The site on Alba, a DNA/RNA-binding protein from the TACK group of archaea, poses a mixed chemical problem. Its helices present greasy side chains next to charged and polar ones, so a binder must cover the former without stranding the latter away from water. The binder here is an antibody Fv. All structures and binding effects below are computed, not measured.

Target sequence: MSKANKKTEEENVAEQKEAAPSAPQKKSEPNVIYIGKKGVMAYVLSAVLQLSQSPFVVLKSRGRAISKAVDVSQVLINRFGDGKYFVKEVNLGTETLQAPDGTSRNVSTIDIVVSKKA

Starting Fv: VH: QVQLVQSGPEVKKPGTSMKISCKASGFPFSLYLVQWVRQARGQRLEWIGWIIPRVAKTNYAQKFQERVTITRDMSTSTAYMELSSLRSEDTAVYYCAAENLGPEDFYYWGQGTLVTVSS VL: DIQMTQSPSSLSASVGDRVTITCRASQSINSYLNWYQQKPGRAPKLLIYAASNLQSGVPSRFSGSGSGTDFTLTISSLQPEDFATYYCQQMLRTPLTFGQGTKLEIK

Numbering runs sequentially along each chain. Antibody residues are marked heavy-chain or light-chain, and unmarked residues belong to the target. Each trial modifies the best design so far, called the reference.

## Trial 1: light-chain 94

Versus the reference, light-chain T94N is predicted to bind better, and it is carried forward. In CDR-L3, threonine only packs against R79, while asparagine also hydrogen-bonds to its backbone. Heavy-chain K57 gains packing and a hydrogen bond with F80, the latter to its backbone, plus a salt bridge with D82. The longer polar side chain may help seat this edge of the interface.

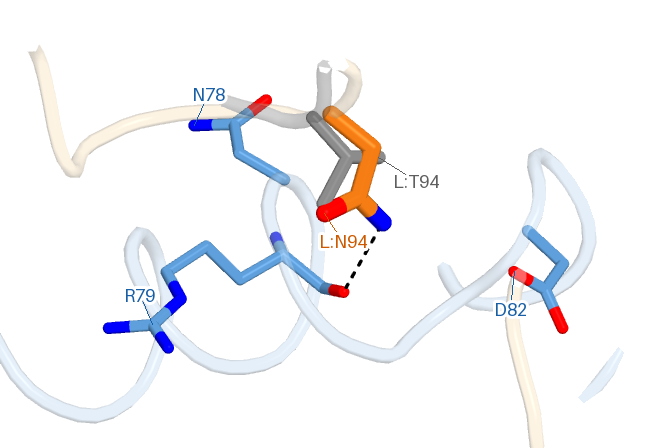
Light-chain T94N near N78, R79 and D82, with the old side chain gray, the new one orange and target residues blue. Each close-up shows one of several predicted models, with close polar atoms joined by dashes; the description keeps to bonds found in a majority of the models.

## Trial 2: heavy-chain 31

Checked in silico, heavy-chain L31F looks like a wash. Leucine and phenylalanine both merely graze L45 from CDR-H1, so the ring apparently finds nothing more to cover. Leucine stays.

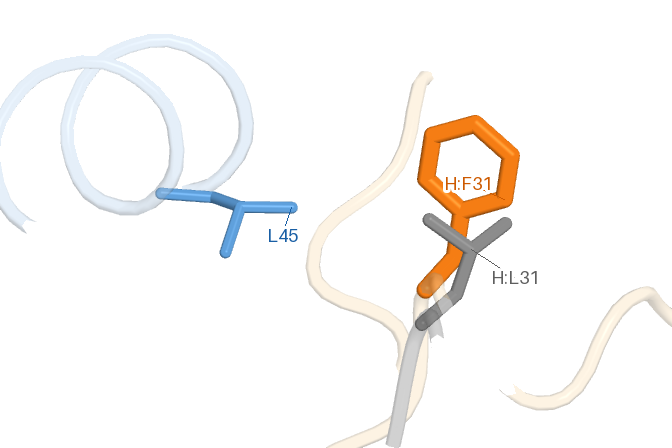
Heavy-chain L31F beside L45.

## Trial 3: heavy-chain 100

When heavy-chain N100S goes into the binder, predicted affinity rises, making this the new reference. Either CDR-H3 residue only brushes M41, and neighboring heavy-chain L101 loses a backbone hydrogen bond with A42. The contacts do not explain the gain.

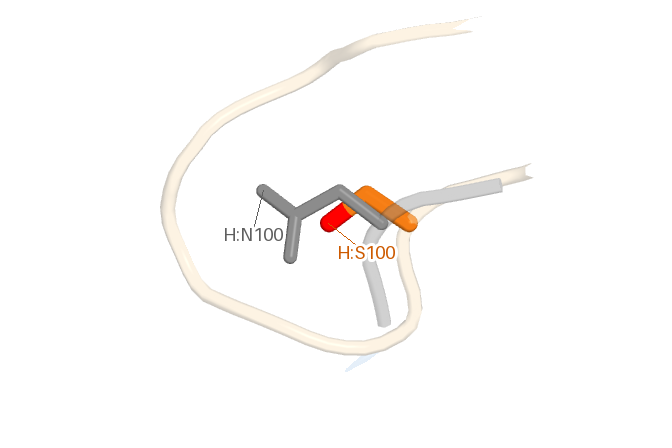
Heavy-chain N100S, with no target residue close enough to draw.

## Trial 4: heavy-chain 50

Against the reference, heavy-chain W50I is predicted to bind far worse. The CDR-H2 tryptophan packs against F80, whereas isoleucine hardly reaches F80 or R79. A new hydrogen bond between light-chain Y32 and D71 does not compensate. Hydrophobicity alone seems insufficient without the broad indole ring, and tryptophan stays.

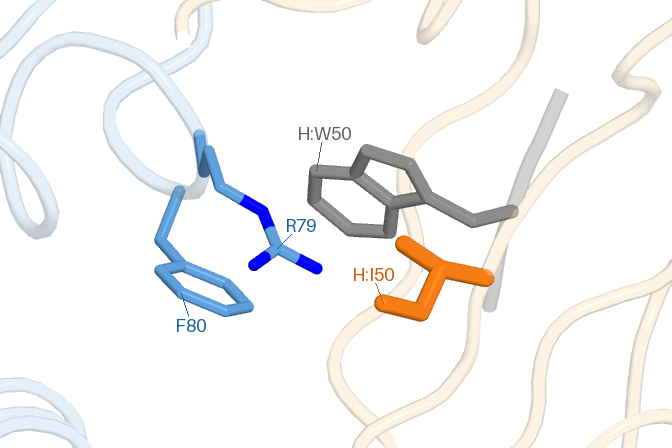
Heavy-chain W50I beside R79 and F80.

## Trial 5: light-chain 94

In silico, the reversion light-chain N94T looks like a downgrade. Threonine loses the hydrogen bond to the R79 backbone and only skims N78 and R79, while heavy-chain K57 stops packing on F80. This supports the reading of trial 1, and asparagine remains.

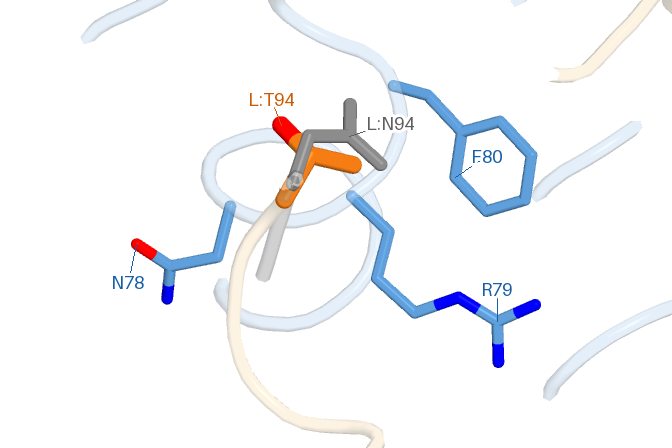
Light-chain N94T beside N78, R79 and F80.

## Trial 6: heavy-chain 33

With heavy-chain L33G in the binder, predicted affinity falls. The CDR-H1 leucine rests against F80, and glycine makes no lasting contact. Removing the side chain probably uncovers part of that ring and may also loosen the loop. Leucine is retained.

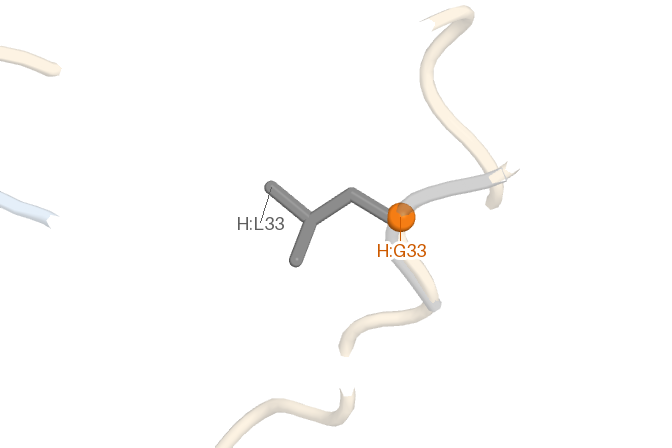
Heavy-chain L33G, with the old binder laid onto the new pose and no target residue close enough to draw.

## Trial 7: light-chain 96

Versus the reference, light-chain L96G is predicted to bind about equally well. The CDR-L3 leucine packs on R79, and glycine gives up that contact. R79 has other partners, which may make this one dispensable. The reference is unchanged.

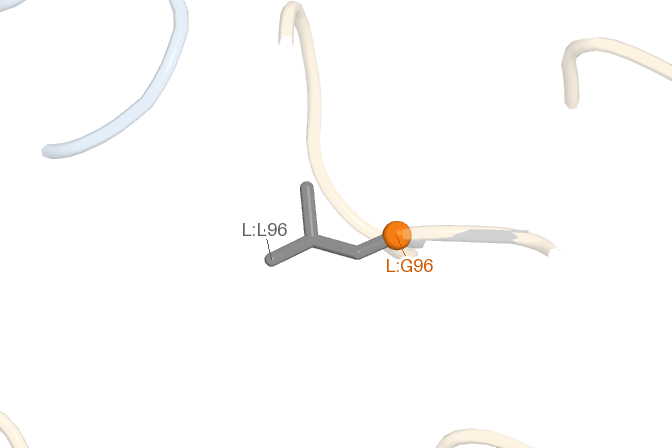
Light-chain L96G, with the old binder laid onto the new pose and no target residue close enough to draw.

## Trial 8: heavy-chain 59

Checked computationally, heavy-chain N59Q looks neutral and is not adopted. The CDR-H2 asparagine hydrogen-bonds to D82, while the longer glutamine just packs against it. The pose shifts, and packing is lost between heavy-chain K57 and F80 and between light-chain N94 and R79. This edge seems to tolerate some rearrangement.

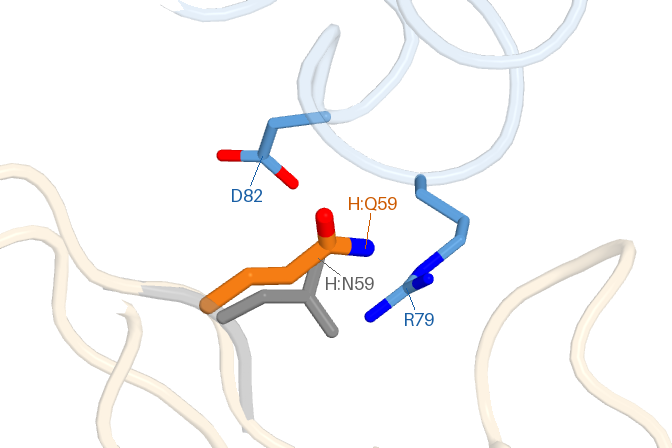
Heavy-chain N59Q near R79 and D82, with the old binder laid onto the new pose.

## Trial 9: heavy-chain 99, light-chain 32 and 93

When heavy-chain E99G + light-chain Y32R + light-chain R93Q go in, predicted affinity drops sharply, and all are discarded. In the reference, these residues respectively form a salt bridge with R79, pack on V75 and pack on N78. The variant has no reliable pose, so its contacts are unknown. Removing a countercharge and placing arginine by a valine are plausible costs, but no single substitution can be blamed.

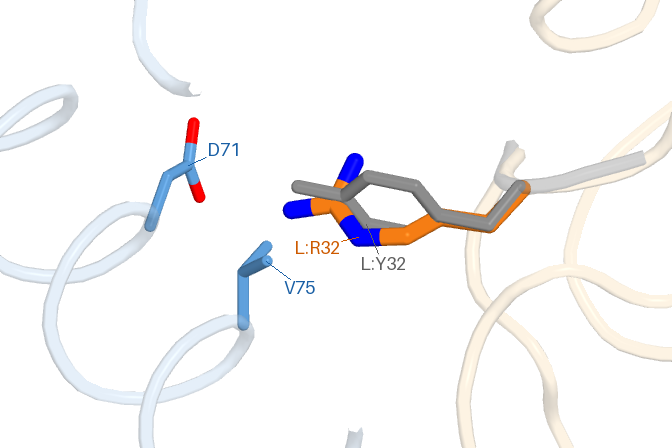
Light-chain Y32R near D71 and V75, with the variant laid onto the earlier design's pose.

## Trial 10: light-chain 93

Compared with the reference, light-chain R93Y is predicted to bind better and is kept. Both residues pack on N78 from CDR-L3, but with tyrosine present, light-chain L92 also packs on V75. A rigid ring may settle the loop against the helix better than a flexible arginine, and it removes a positive charge near R79.

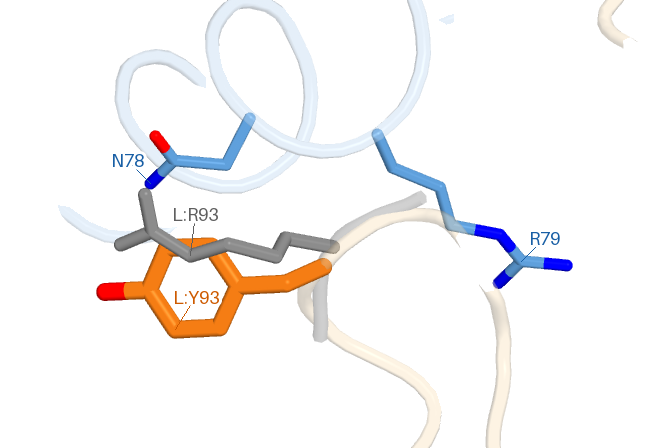
Light-chain R93Y beside N78 and R79.

## Trial 11: heavy-chain 55 and 101, light-chain 32

In silico, heavy-chain V55I + heavy-chain L101M + light-chain Y32F looks like an upgrade, and the set is carried forward. Isoleucine, like valine, only grazes V48 and L49. Methionine keeps leucine's packing on M41 and L45 and extends it to V44 and F80. Phenylalanine, in CDR-L1, adds D71 to tyrosine's contact with V75. The pose shifts, and light-chain L92 reaches Q74. Flexible methionine plausibly suits the uneven hydrophobic patch, but the credit cannot be divided.

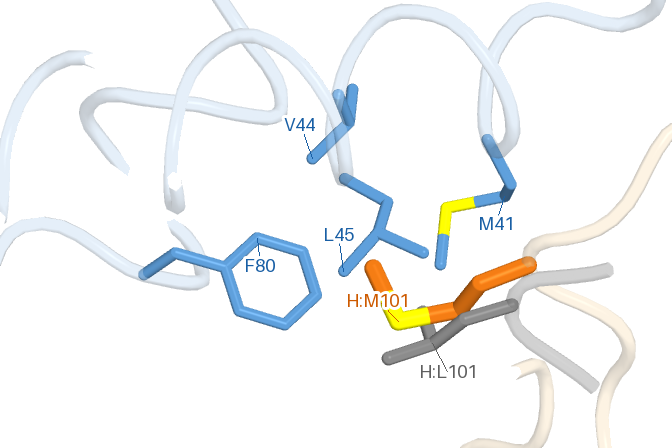
Heavy-chain L101M among M41, V44, L45 and F80.

## Trial 12: heavy-chain 59

With heavy-chain N59G, predicted affinity holds, and the reference stands. The hydrogen bond to D82 disappears, as do heavy-chain K57's salt bridge with D82 and its packing on F80. Meanwhile heavy-chain W50 hydrogen-bonds to the R79 backbone, heavy-chain I52 packs on V48, and heavy-chain I55 packs on L49. These gains may offset the losses, and the bond to D82 again appears optional.

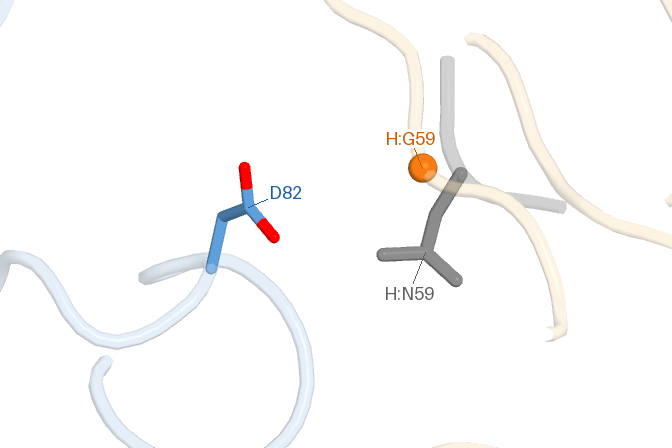
Heavy-chain N59G beside D82.

## Trial 13: light-chain 32

Versus the reference, light-chain F32W is predicted to bind about as well. Tryptophan keeps D71 and V75 and reaches V40, while light-chain L92 gains N78. However, heavy-chain K57 loses its packing on F80, and the light-chain M91 backbone loses a hydrogen bond to R79. The larger ring seems to fit without net benefit, so phenylalanine stays.

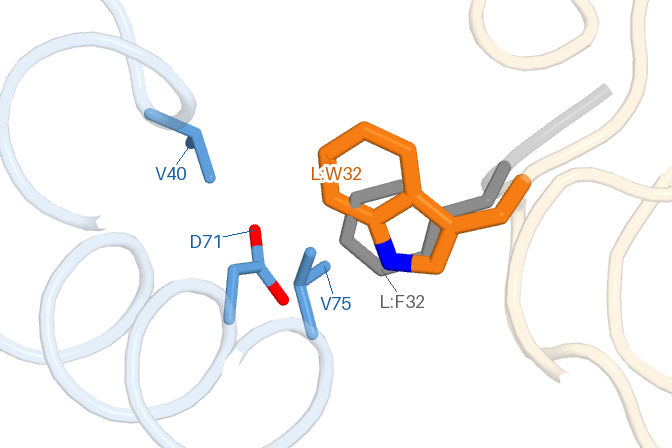
Light-chain F32W beside V40, D71 and V75.

## Trial 14: heavy-chain 102 and 105, light-chain 96

Checked in silico, heavy-chain G102K + heavy-chain D105Q + light-chain L96I looks like a downgrade and is dropped. The CDR-H3 glycine and aspartate lightly touch A42 and G39, respectively, and their replacements hold no contact. Isoleucine only brushes R79, where leucine packs. The pose shifts: heavy-chain I52 gains L45 and V48 and heavy-chain I55 gains L49, but heavy-chain K57 lets go of F80 and D82. Since light-chain 96 tolerates glycine, the CDR-H3 changes are likelier causes, though neither is isolated.

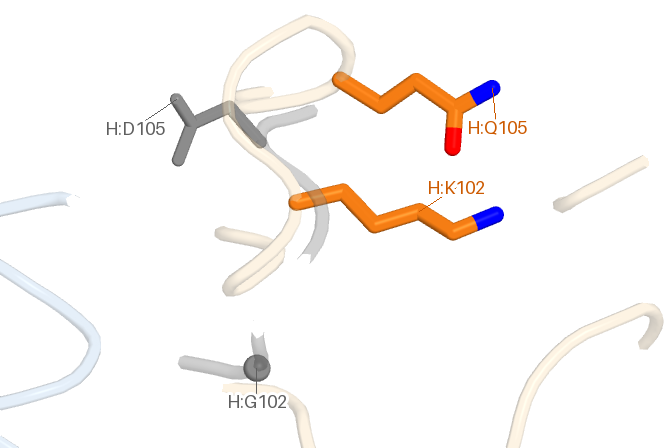
Heavy-chain D105Q and G102K, with the old binder laid onto the new pose and no target residue close enough to draw.

## Trial 15: light-chain 94

When light-chain N94D goes in, predicted affinity is about unchanged, and asparagine stays. Aspartate still packs on R79 but trades the backbone hydrogen bond for a salt bridge. Heavy-chain E99 loses its own bridge to R79, and heavy-chain K57 and N59 lose their bonds to D82, while heavy-chain I55 gains L49. The new charge pair seems to replace an existing one instead of adding to it.

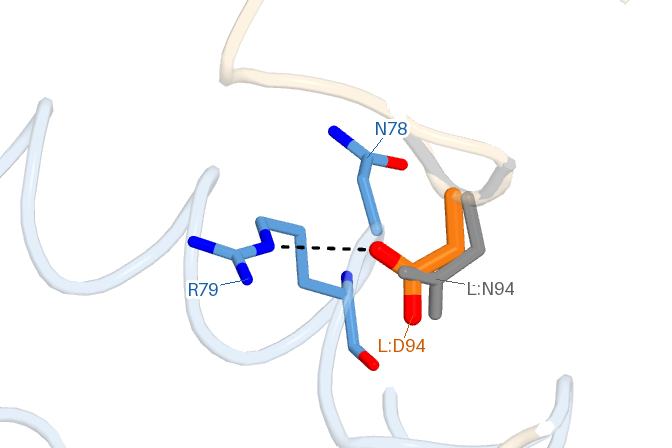
Light-chain N94D beside N78 and R79.

## Trial 16: heavy-chain 101

Against the reference, heavy-chain M101K is predicted to bind worse. Methionine lies against M41, V44, L45 and F80, whereas lysine packs only on A42 in a shifted pose, with heavy-chain I52 picking up V48. The side chains are similar in length, so the likely problem is the cost of burying a charge in a nonpolar patch. Methionine stays.

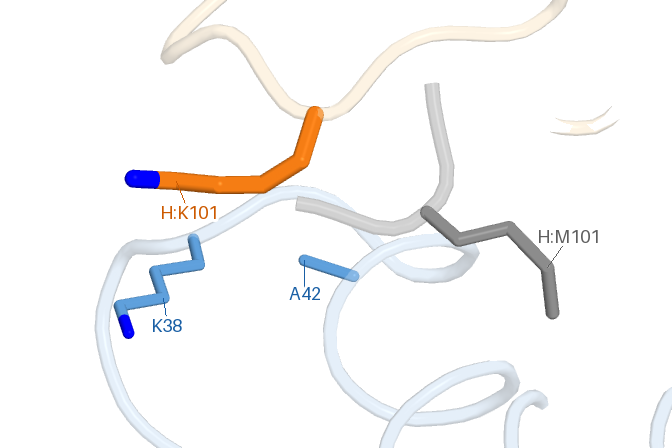
Heavy-chain M101K near K38 and A42, with the old binder laid onto the new pose.

## Trial 17: light-chain 30

Computationally, light-chain N30K looks like a wash and is not adopted. The CDR-L1 asparagine scarcely meets D71, while lysine forms a salt bridge with it. Such a pairing at the rim may only just repay the cost of displacing water.

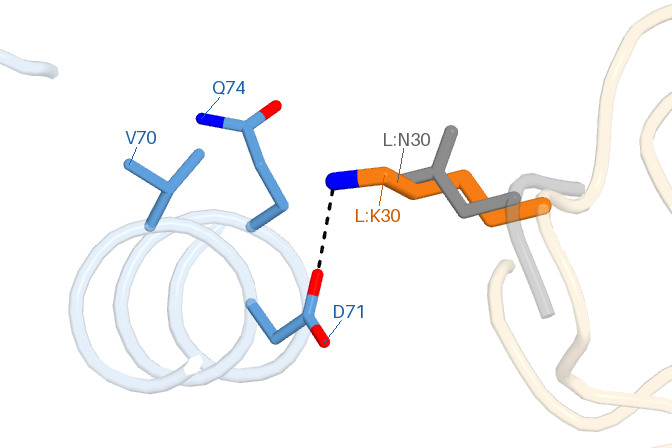
Light-chain N30K beside V70, D71 and Q74.

## What the predictions favor

The best design is the one from trial 11, carrying heavy-chain V55I + N100S + L101M and light-chain Y32F + R93Y + T94N. It has a confidently modelled interface and is predicted to bind far better than the start.

Final Fv: VH: QVQLVQSGPEVKKPGTSMKISCKASGFPFSLYLVQWVRQARGQRLEWIGWIIPRIAKTNYAQKFQERVTITRDMSTSTAYMELSSLRSEDTAVYYCAAESMGPEDFYYWGQGTLVTVSS VL: DIQMTQSPSSLSASVGDRVTITCRASQSINSFLNWYQQKPGRAPKLLIYAASNLQSGVPSRFSGSGSGTDFTLTISSLQPEDFATYYCQQMLYNPLTFGQGTKLEIK

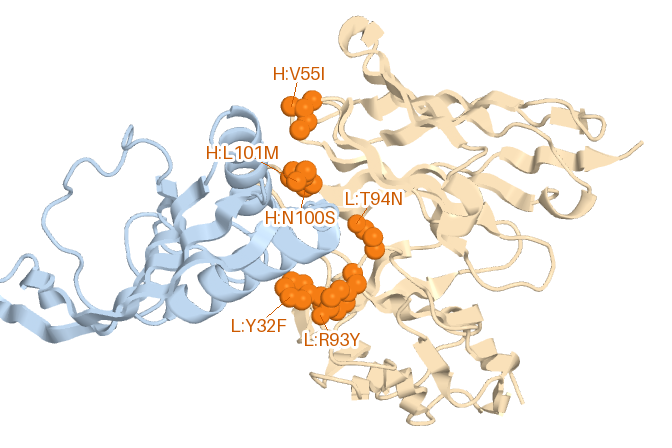
The final complex, with the target pale blue, the binder pale orange and side chains that differ from the start as orange spheres.

The predictions favor substantial hydrophobic cover around F80: tryptophan at heavy-chain 50, leucine at heavy-chain 33, and a nonpolar residue such as methionine at heavy-chain 101, which also spans M41, V44 and L45. Along the helix from D71 to R79, they favor tyrosine at light-chain 93 against N78 and accept phenylalanine or tryptophan at light-chain 32 against V75. R79 is well served by asparagine or aspartate at light-chain 94. Heavy-chain E99 supplies its countercharge in the best design, though that residue is never tested alone. Serine is preferred to asparagine at heavy-chain 100, for unclear reasons.

Heavy-chain 59 and light-chain 96 appear tolerant, while extra bulk at heavy-chain 31 and a new salt bridge to D71 bring no predicted gain. The changes to avoid are shrinking the side chains around F80, placing lysine at heavy-chain 101 and returning threonine to light-chain 94.